Substitutions in an antibody Fv designed against an archaeal peptidase domain

The target is an archaeal peptidase S24/S26A/S26B/S26C domain-containing protein.

Target sequence (residues cited without a prefix): MAQIQAVIVGESMSPTLADGQMVIFSTPEERKPSPNDIVLFSHPYKRMNLVKRISHITDEGKYFMVGDNSDLLSSEDSHNFGPIAGEKIMGVLRETD

Starting Fv (heavy chain H: and light chain L:, each numbered sequentially): VH: EVQLVQSGGGLVQPGRSLRLSCTASGFTFSGYYMSWVRQAPGKGLEWVGFITIKKYKYTTEYAASVKGRFTISRDDSKSIAYLQMNSLKTEDTAVYYCTRYFGPNAYWGQGTLVTVSS VL: DVVMTQSPLSLPVTPGEPASISCRSSQSLLKDGDVQNLDWYLQKPGQSPQLLIYLVSNRASGVPDRFSGSGSGTDFTLKISRVEAEDVGVYYCMQVLEGGGVTFGPGTKVDIK

The two are predicted to dock like this:
Amino acid sequence: MAQIQAVIVGESMSPTLADGQMVIFSTPEERKPSPNDIVLFSHPYKRMNLVKRISHITDEGKYFMVGDNSDLLSSEDSHNFGPIAGEKIMGVLRETD
Amino acid sequence: EVQLVQSGGGLVQPGRSLRLSCTASGFTFSGYYMSWVRQAPGKGLEWVGFITIKKYKYTTEYAASVKGRFTISRDDSKSIAYLQMNSLKTEDTAVYYCTRYFGPNAYWGQGTLVTVSS
Amino acid sequence: DVVMTQSPLSLPVTPGEPASISCRSSQSLLKDGDVQNLDWYLQKPGQSPQLLIYLVSNRASGVPDRFSGSGSGTDFTLKISRVEAEDVGVYYCMQVLEGGGVTFGPGTKVDIK
């Protein structure tokens, strides 16, 4: 199974993922992203990668991203940059249980 | 197809209350912020406020001109957003639009007229 | 408290000619990165506003490519490369600040002269 390692920066996935935590993602070729998955993806307008949770899939088949941290001031997500095309998703993490 | 169907407008006297409703269909309502915008006759657009989603604790923000008098709420099980308007003033007379937030997700209802007059 | 201004407030146009609308904000919209929450809306006569451009330069679905947006910081521009009769209406710029309020510009009425 192909894997991608990433180090979490920031608080947008707190308390689920902590700043500085190393996380191992599976590539989407073997695990298609679905609602409630945590994903690693390319920001559509900045040269950076983000880690967010999939809230829902739009009628156009795109992925609506949200953070786990309820503090709106610390989170940038699909309410700001819109839903994400599947080819932008580089890694998928499914919560145990 | 996305739809926002508005209701609840009308003529009301100053000091009274009115509740506007915005019924959504064609999208996952619970996953989107909802907003209200008004337009006084012959005037420009004025933001009223917005409400976030359950994950963000349904927090709200309001324009200074309505804060303390207006309350935005939502019922995700019915896919309805509400604007409760209390202590209405004549300067609140406007067409009120509900919106699916702004930016890349934006969609606007047809508007409903609220007239505040003695 | 962000103040948005637009210039001109009234823009008579001849079909087939270009048009340009300016929007200025009292504060830079670059506060937390390169993403700027600056949108353009068109309200045609008797209709609800409709999204034209989001995040400065991205056309909304179904918006013709004769519409383009540009700008950064405090100064933003909407251009129409060749005005058509269906482009008449009032154009509003709008900003959303992170954690702050939403502010519309005063509008630019575009009309056929």

All structures and outcomes here are computed predictions, not experimental measurements.

(1) The first variant has leucine in place of H:Thr52, phenylalanine in place of L:Asp32 and alanine in place of L:Gly33. The threonine has no consistent target contact, and the light-chain residues only graze Lys46. Against the starting design, which is the incumbent, the combination is predicted to diminish binding. No reliable binding geometry emerges, and the faint original contacts do not explain why.

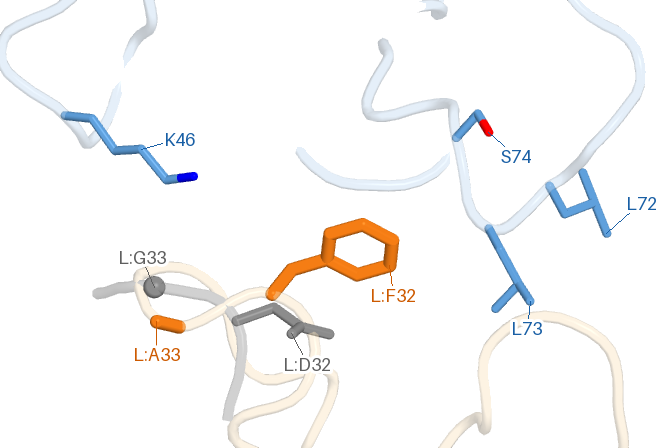
Phenylalanine in place of L:Asp32 and alanine in place of L:Gly33, with old side chains gray, new ones orange, and target Lys46, Leu72, Leu73 and Ser74 blue. These views use one predicted model apiece and draw its polar contacts as dashes; the text goes by what most predictions agree on, which may be fewer bonds.

(2) Phenylalanine is tried in place of H:Tyr33, which rests on His79, along with methionine in place of L:Leu55, which lies against Tyr45. By the model, this variant is far less likely to bind, and it cannot be placed with confidence. Both substitutions are conservative, so the fit at one or both sites may depend on exact side-chain shape.

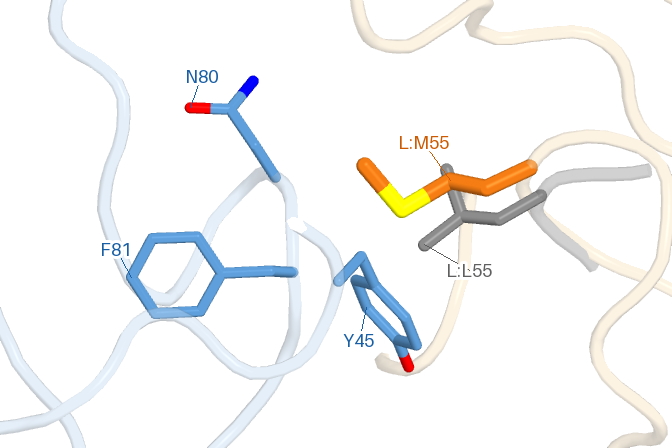
Methionine in place of L:Leu55, with target Tyr45, Asn80 and Phe81.

(3) This variant carries lysine in place of H:Tyr56 and arginine in place of H:Tyr101. In CDR-H2, H:Tyr56 hydrogen-bonds to Asp77 and the Gly67 backbone and leans on Ser70, while H:Tyr101 in CDR-H3 just reaches His79. The pair is predicted to be severely damaging, leaving no dependable pose. Lysine could in principle pair with Asp77, but probably cannot reproduce a rigid ring that holds a hydroxyl against this target loop.

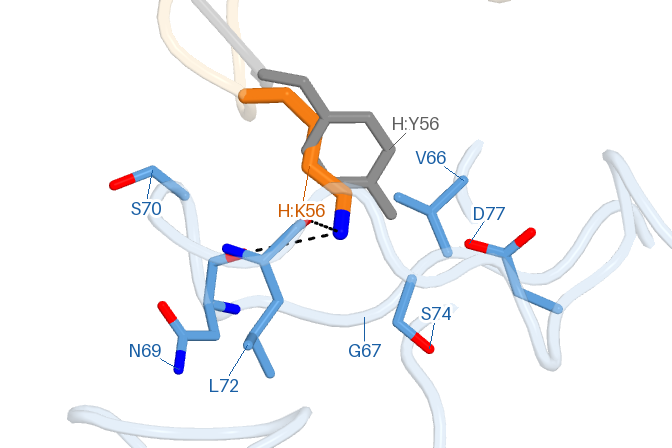
Lysine in place of H:Tyr56, with target residues including Gly67, Ser70 and Asp77.

(4) Both substitutions fall in CDR-H3: glutamine in place of H:Tyr101, at the edge of His79, and leucine in place of H:Pro104, which sits against Gly82. The model finds binding less likely and settles on no clear arrangement. Losing the aromatic ring or the proline's backbone constraint may unsettle the loop.

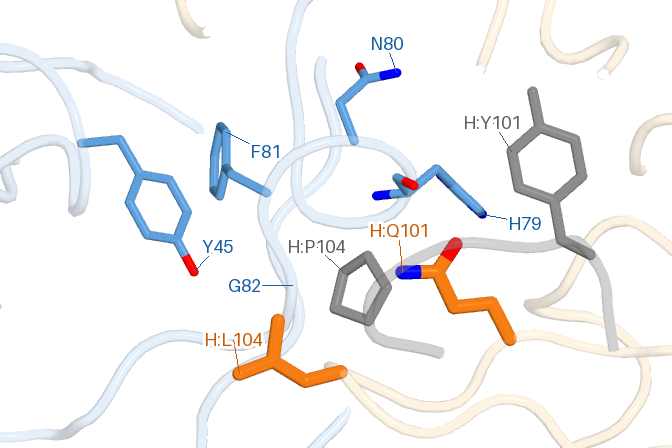
Leucine in place of H:Pro104 and glutamine in place of H:Tyr101, overlaid on the incumbent's pose near target His79, Asn80 and Gly82.

(5) The light chain receives aspartate in place of L:Val35, arginine in place of L:Glu98 and threonine in place of L:Gly99. Only the valine has a steady target contact, against Lys46. The set is predicted to boost binding and becomes the incumbent. In a shifted pose, L:Asp35 forms a salt bridge with Lys46, although it also lies near the negative Glu76. L:Arg98 brushes Leu73, Ser74 and Ser75, L:Thr99 brushes Leu73, and L:Leu55 gains contact with Phe81. Charge pairing with Lys46 plausibly contributes, but its effect is not isolated.

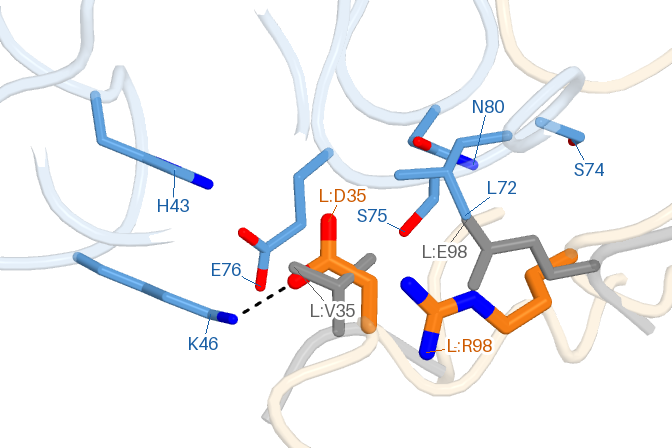
Aspartate in place of L:Val35 and arginine in place of L:Glu98, with the old binder overlaid on the new pose near target Lys46, Ser74, Ser75 and Glu76.

(6) Lysine goes in place of H:Tyr32, leucine in place of H:Phe50 and proline in place of L:Asp34. The tyrosine hydrogen-bonds to His56 and nestles against it and Phe64, the phenylalanine meets Leu73, and the aspartate skims Glu76. Predicted binding falls sharply, and no convincing complex forms. Lost aromatic packing is a likely cause, though proline could also distort CDR-L1.

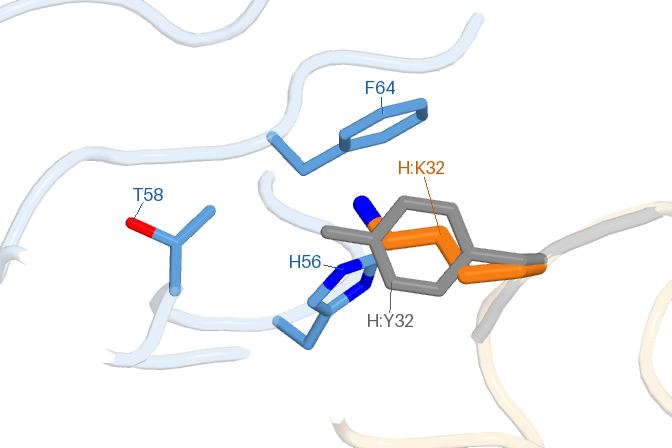
Lysine in place of H:Tyr32, overlaid on the incumbent's pose beside target His56, Thr58 and Phe64.

(7) Here lysine stands in place of H:Gly31, which grazes Ser55 and His56, and tyrosine in place of L:Asn37, which hydrogen-bonds to Asn80. Together they are predicted to be damaging. The tyrosine contacts Ser74 and Asn80 and hydrogen-bonds to the Ser74 backbone, and the L:Asp34 backbone gains a bond to Lys46. The new lysine settles on His56 as H:Thr28 leaves it, suggesting that it displaces an existing contact.

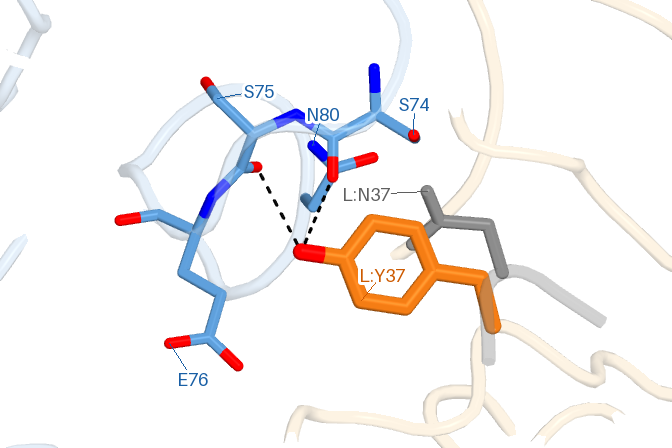
Tyrosine in place of L:Asn37, with target Ser74, Ser75, Glu76 and Asn80.

(8) Lysine appears in place of each of H:Gly31, H:Tyr101 and H:Asn105. The glycine borders Ser55 and His56, the tyrosine now rests on His79, and the asparagine contacts Phe64 and hydrogen-bonds to the Ser78 backbone. The variant is much less likely to bind, by the model. H:Lys105 forms a salt bridge with Glu60, and H:Phe102 reaches Phe64 and Pro83. However, H:Lys101 only skims His79 and Asn80, H:Pro104 leaves Asn80 and Phe81, and H:Lys31 again takes His56 from H:Thr28. The new charge pair apparently cannot compensate for a poorer fit along the Ser78–Phe81 helix.

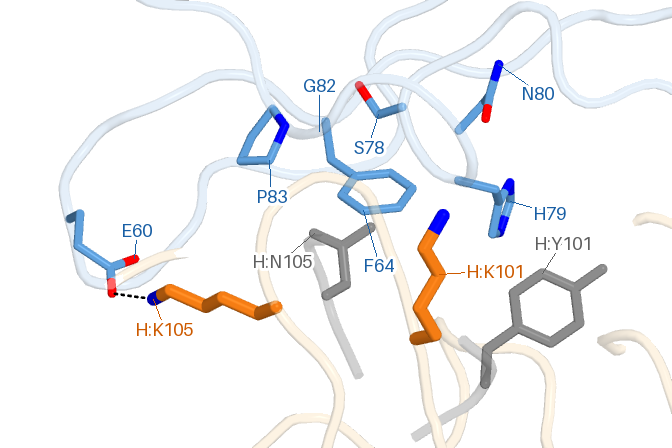
Lysines in place of H:Asn105 and H:Tyr101, with target residues including Glu60, Phe64, Ser78 and His79.

(9) Glutamine in place of H:Gly31 accompanies histidine in place of H:Pro104. The glycine lightly touches Ser55 and His56, and the proline lies across Asn80, Phe81 and Gly82. These substitutions are predicted to diminish binding greatly, with no trustworthy pose. A larger, polar ring may fit poorly where the compact proline sits, although the glutamine could share responsibility.

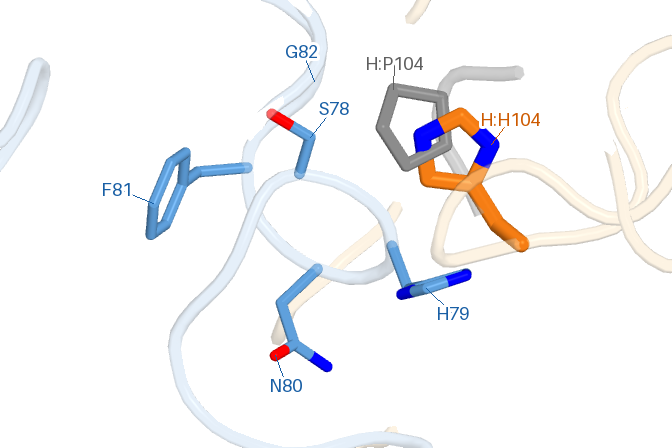
Histidine in place of H:Pro104, overlaid on the incumbent's pose along target Ser78 to Gly82.

(10) This variant has glutamine in place of H:Lys55 and glutamate in place of L:Asp34. The lysine contacts Val66 and forms a salt bridge with Asp68, but lies near the positive Arg53. The aspartate grazes Glu76. The pair is predicted to be advantageous and is carried forward. H:Gln55 hydrogen-bonds to the backbones of Gly67 and Asp68, while L:Glu34 lies against Glu76 despite their like charges. H:Tyr56 regains its bond to Asp77, H:Lys57 returns to Ser70, and L:Arg98 bonds to the Leu72 backbone. A neutral amide may hold the target loop while avoiding repulsion from Arg53, though the glutamate's share is unknown.

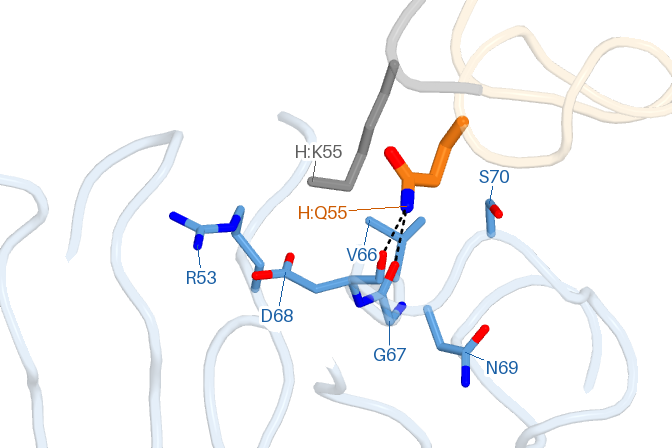
Glutamine in place of H:Lys55, with target Arg53 and Val66 to Ser70.

(11) Aspartate is introduced in place of H:Phe102, which just reaches His79, and tyrosine in place of L:Asn37, now only in slight contact with Glu76 and Asn80. The model rates binding as far less likely. The tyrosine hydrogen-bonds to Glu76 and lies against it and Asn80. Elsewhere, H:Pro104 loses Asn80, H:Asn105 loses its Ser78 bond, and L:Tyr54 no longer rests on Tyr45. These losses suggest that the phenylalanine supports the shape of CDR-H3, or that a charge there disturbs it.

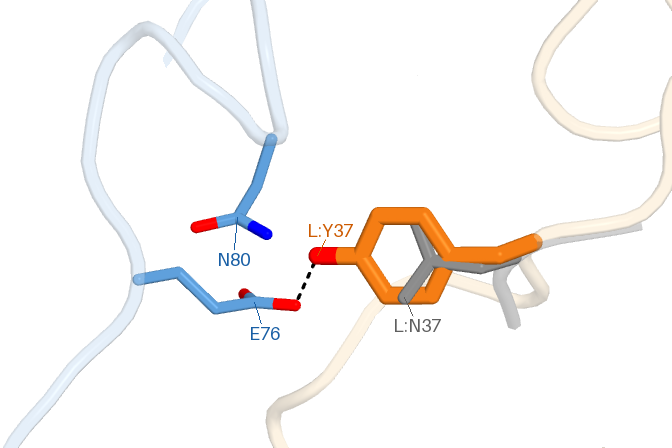
Tyrosine in place of L:Asn37, beside target Glu76 and Asn80.

(12) Tyrosine in place of L:Asn37 is now paired with isoleucine in place of H:Tyr33. In the incumbent, L:Asn37 skims Glu76 and Asn80, and H:Tyr33 rests on His79. Predicted to boost binding, this variant becomes the incumbent. H:Ile33 keeps the His79 packing and adds a hydrogen bond to it through its own backbone. L:Tyr37 again bonds to Glu76 and contacts Asn80. Since the same tyrosine occurs in variants 7 and 11, the outcome appears to depend on what accompanies it.

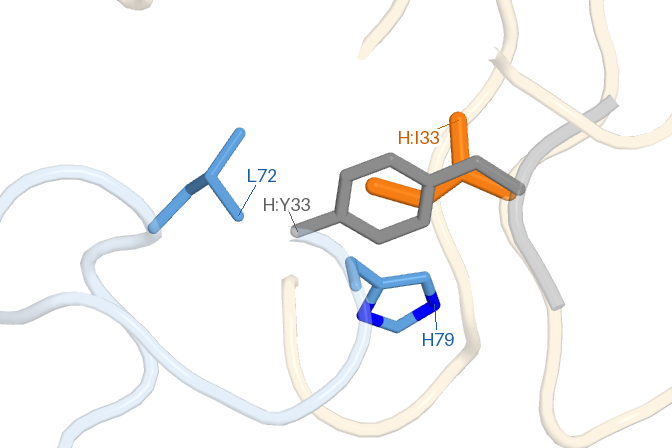
Isoleucine in place of H:Tyr33, with target Leu72 and His79.

(13) Lysines are put in place of H:Gly31, whose backbone now hydrogen-bonds to His79, and H:Tyr101, whose ring lies against the same histidine. The effect is predicted to be highly damaging. H:Lys31 contacts His56, and H:Lys101 merely brushes His79 and Asn80. Despite gains that include a backbone bond between H:Gly103 and His79, H:Thr28 loses His56 and H:Pro104 loses Asn80 and Gly82. Flexible, charged side chains probably enclose His79 less well.

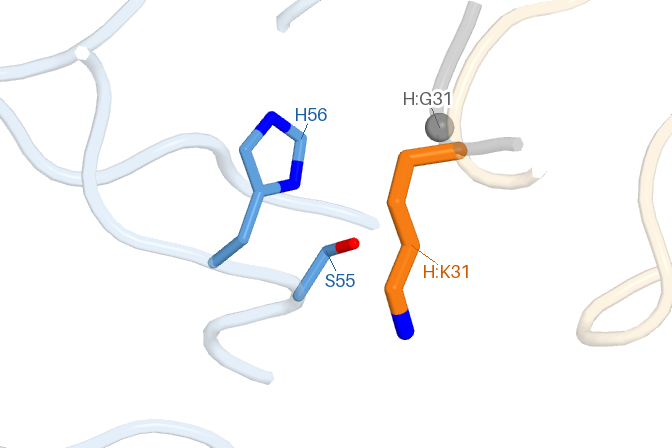
Lysine in place of H:Gly31, with target Ser55 and His56.

(14) Lysine in place of H:Gly31, the backbone partner of His79, is combined with the original glycine in place of L:Thr99, which grazes Leu73. Modelled binding drops steeply. H:Lys31 preserves the backbone bond and L:Gly99 still grazes Leu73, so the contacts explain little of the size of the drop. As in every variant with H:Lys31, the lysine takes over His56 from H:Thr28, which may be unfavorable.

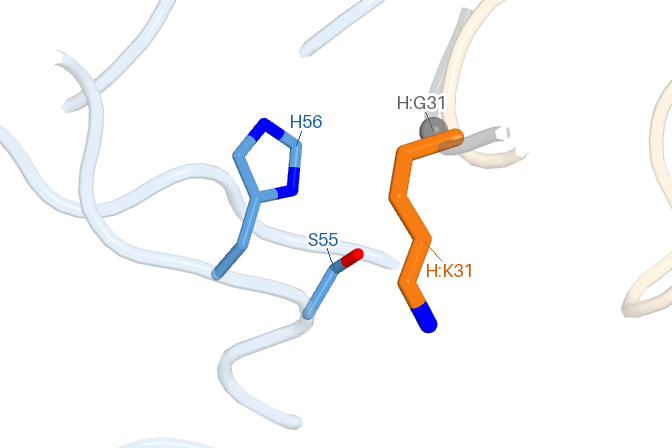
Target Ser55 and His56 beside lysine in place of H:Gly31.

(15) Serine goes in place of H:Tyr32, which bonds to His56 and lies against it and Phe64, and glutamine in place of H:Tyr101, which meets His79. By the model, the result is much less likely to bind, and its position on the target is unresolved. Smaller polar side chains presumably cannot supply the broad surfaces of these rings.

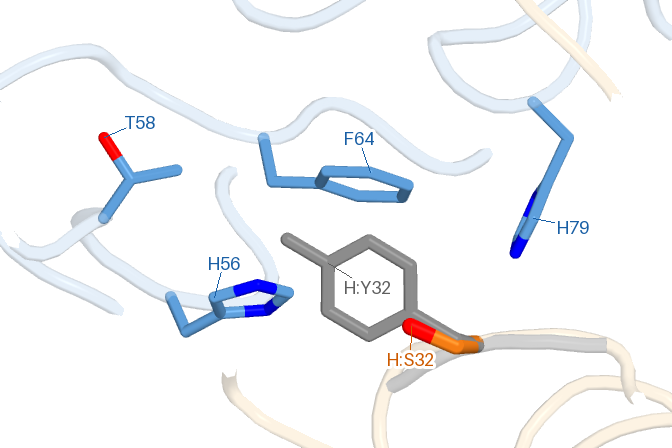
Serine in place of H:Tyr32, with target His56, Thr58, Phe64 and His79.

(16) The substitutions are lysine in place of H:Tyr101, aspartate in place of L:Gly33 and isoleucine in place of the framework residue L:Tyr54. H:Tyr101 contacts His79, the glycine backbone bonds to Lys46, and L:Tyr54 both touches and hydrogen-bonds to Tyr45. The set is predicted to diminish binding. Isoleucine keeps the Tyr45 packing without the bond, aspartate only skims Lys46 and Met48, and lysine only skims His79 and Asn80. H:Phe50 and H:Phe102 gain packing, but H:Thr28, H:Gly31 and H:Pro104 lose contacts. The added packing seemingly fails to offset the lost hydrogen bonds and ring contact.

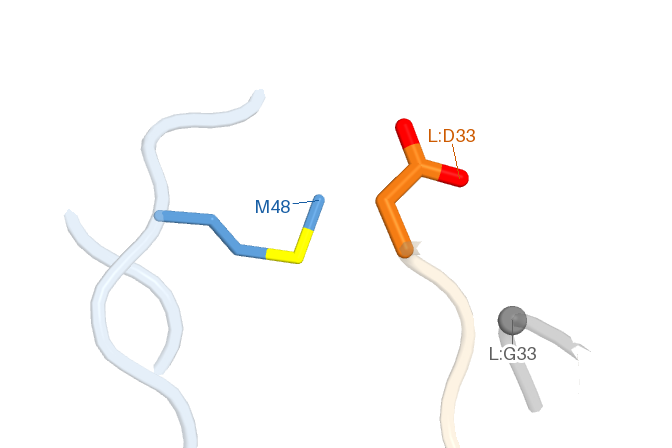
Aspartate in place of L:Gly33, with target Met48.

(17) Leucine is tried in place of H:Pro104, which sits against Asn80 and Gly82, with valine in place of L:Thr99, at the edge of Leu73. The pair is predicted to be damaging. Leucine retains only Gly82, and valine still grazes Leu73. L:Asp35 gains a hydrogen bond to Tyr45, but L:Tyr54 and L:Asn58 lose their hold on that residue. An altered CDR-H3 fit may therefore carry over to the light chain.

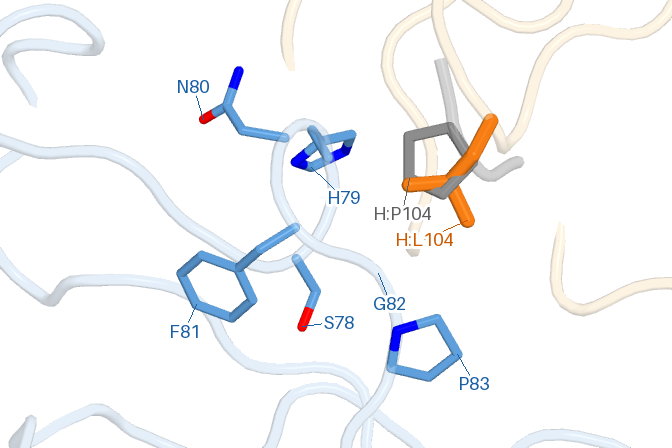
Leucine in place of H:Pro104, along target Ser78 to Pro83.

The best design overall is variant 12, which also carries the substitutions of variants 5 and 10. By the model it is far more likely to bind than the starting design, and its interface is predicted with moderate confidence.

Final sequence: VH: EVQLVQSGGGLVQPGRSLRLSCTASGFTFSGYIMSWVRQAPGKGLEWVGFITIKQYKYTTEYAASVKGRFTISRDDSKSIAYLQMNSLKTEDTAVYYCTRYFGPNAYWGQGTLVTVSS VL: DVVMTQSPLSLPVTPGEPASISCRSSQSLLKDGEDQYLDWYLQKPGQSPQLLIYLVSNRASGVPDRFSGSGSGTDFTLKISRVEAEDVGVYYCMQVLRTGGVTFGPGTKVDIK

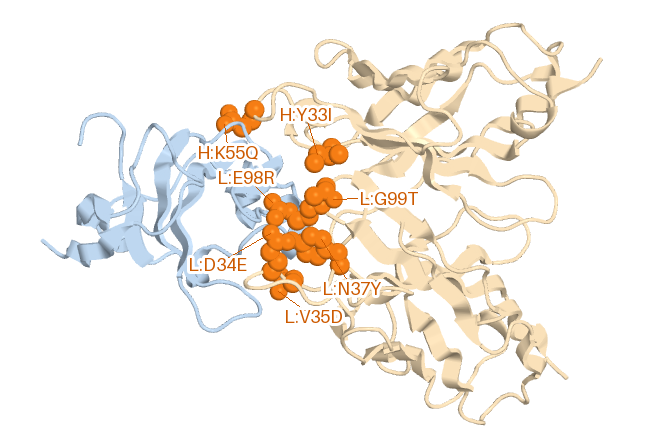
The final complex, with the target pale blue, the binder pale orange and side chains that differ from the start as orange spheres.

Because no substitution is tested alone, the preferences at each position are inferences. The predictions favor close packing from Ser78 to Gly82: H:Ile33 and aromatic H:Tyr101 against His79, compact H:Pro104 against Asn80 and Gly82, and the H:Asn105 amide bonded to the Ser78 backbone. They also favor tyrosines that both pack and hydrogen-bond, namely H:Tyr32 at His56 and Phe64, H:Tyr56 at Gly67, Ser70 and Asp77, L:Tyr54 at Tyr45 and, alongside H:Ile33, L:Tyr37 at Glu76. Among polar contacts, they favor neutral H:Gln55 near Arg53 and Asp68, acidic L:Asp35 opposite Lys46, and L:Arg98 reaching the backbone of the Leu72–Ser75 segment. They disfavor combinations that put a long side chain in place of H:Gly31, add charge at CDR-H3 positions H:101, H:102 or H:105, enlarge H:Pro104, or remove the rings of H:Tyr32, H:Tyr56 or H:Tyr101.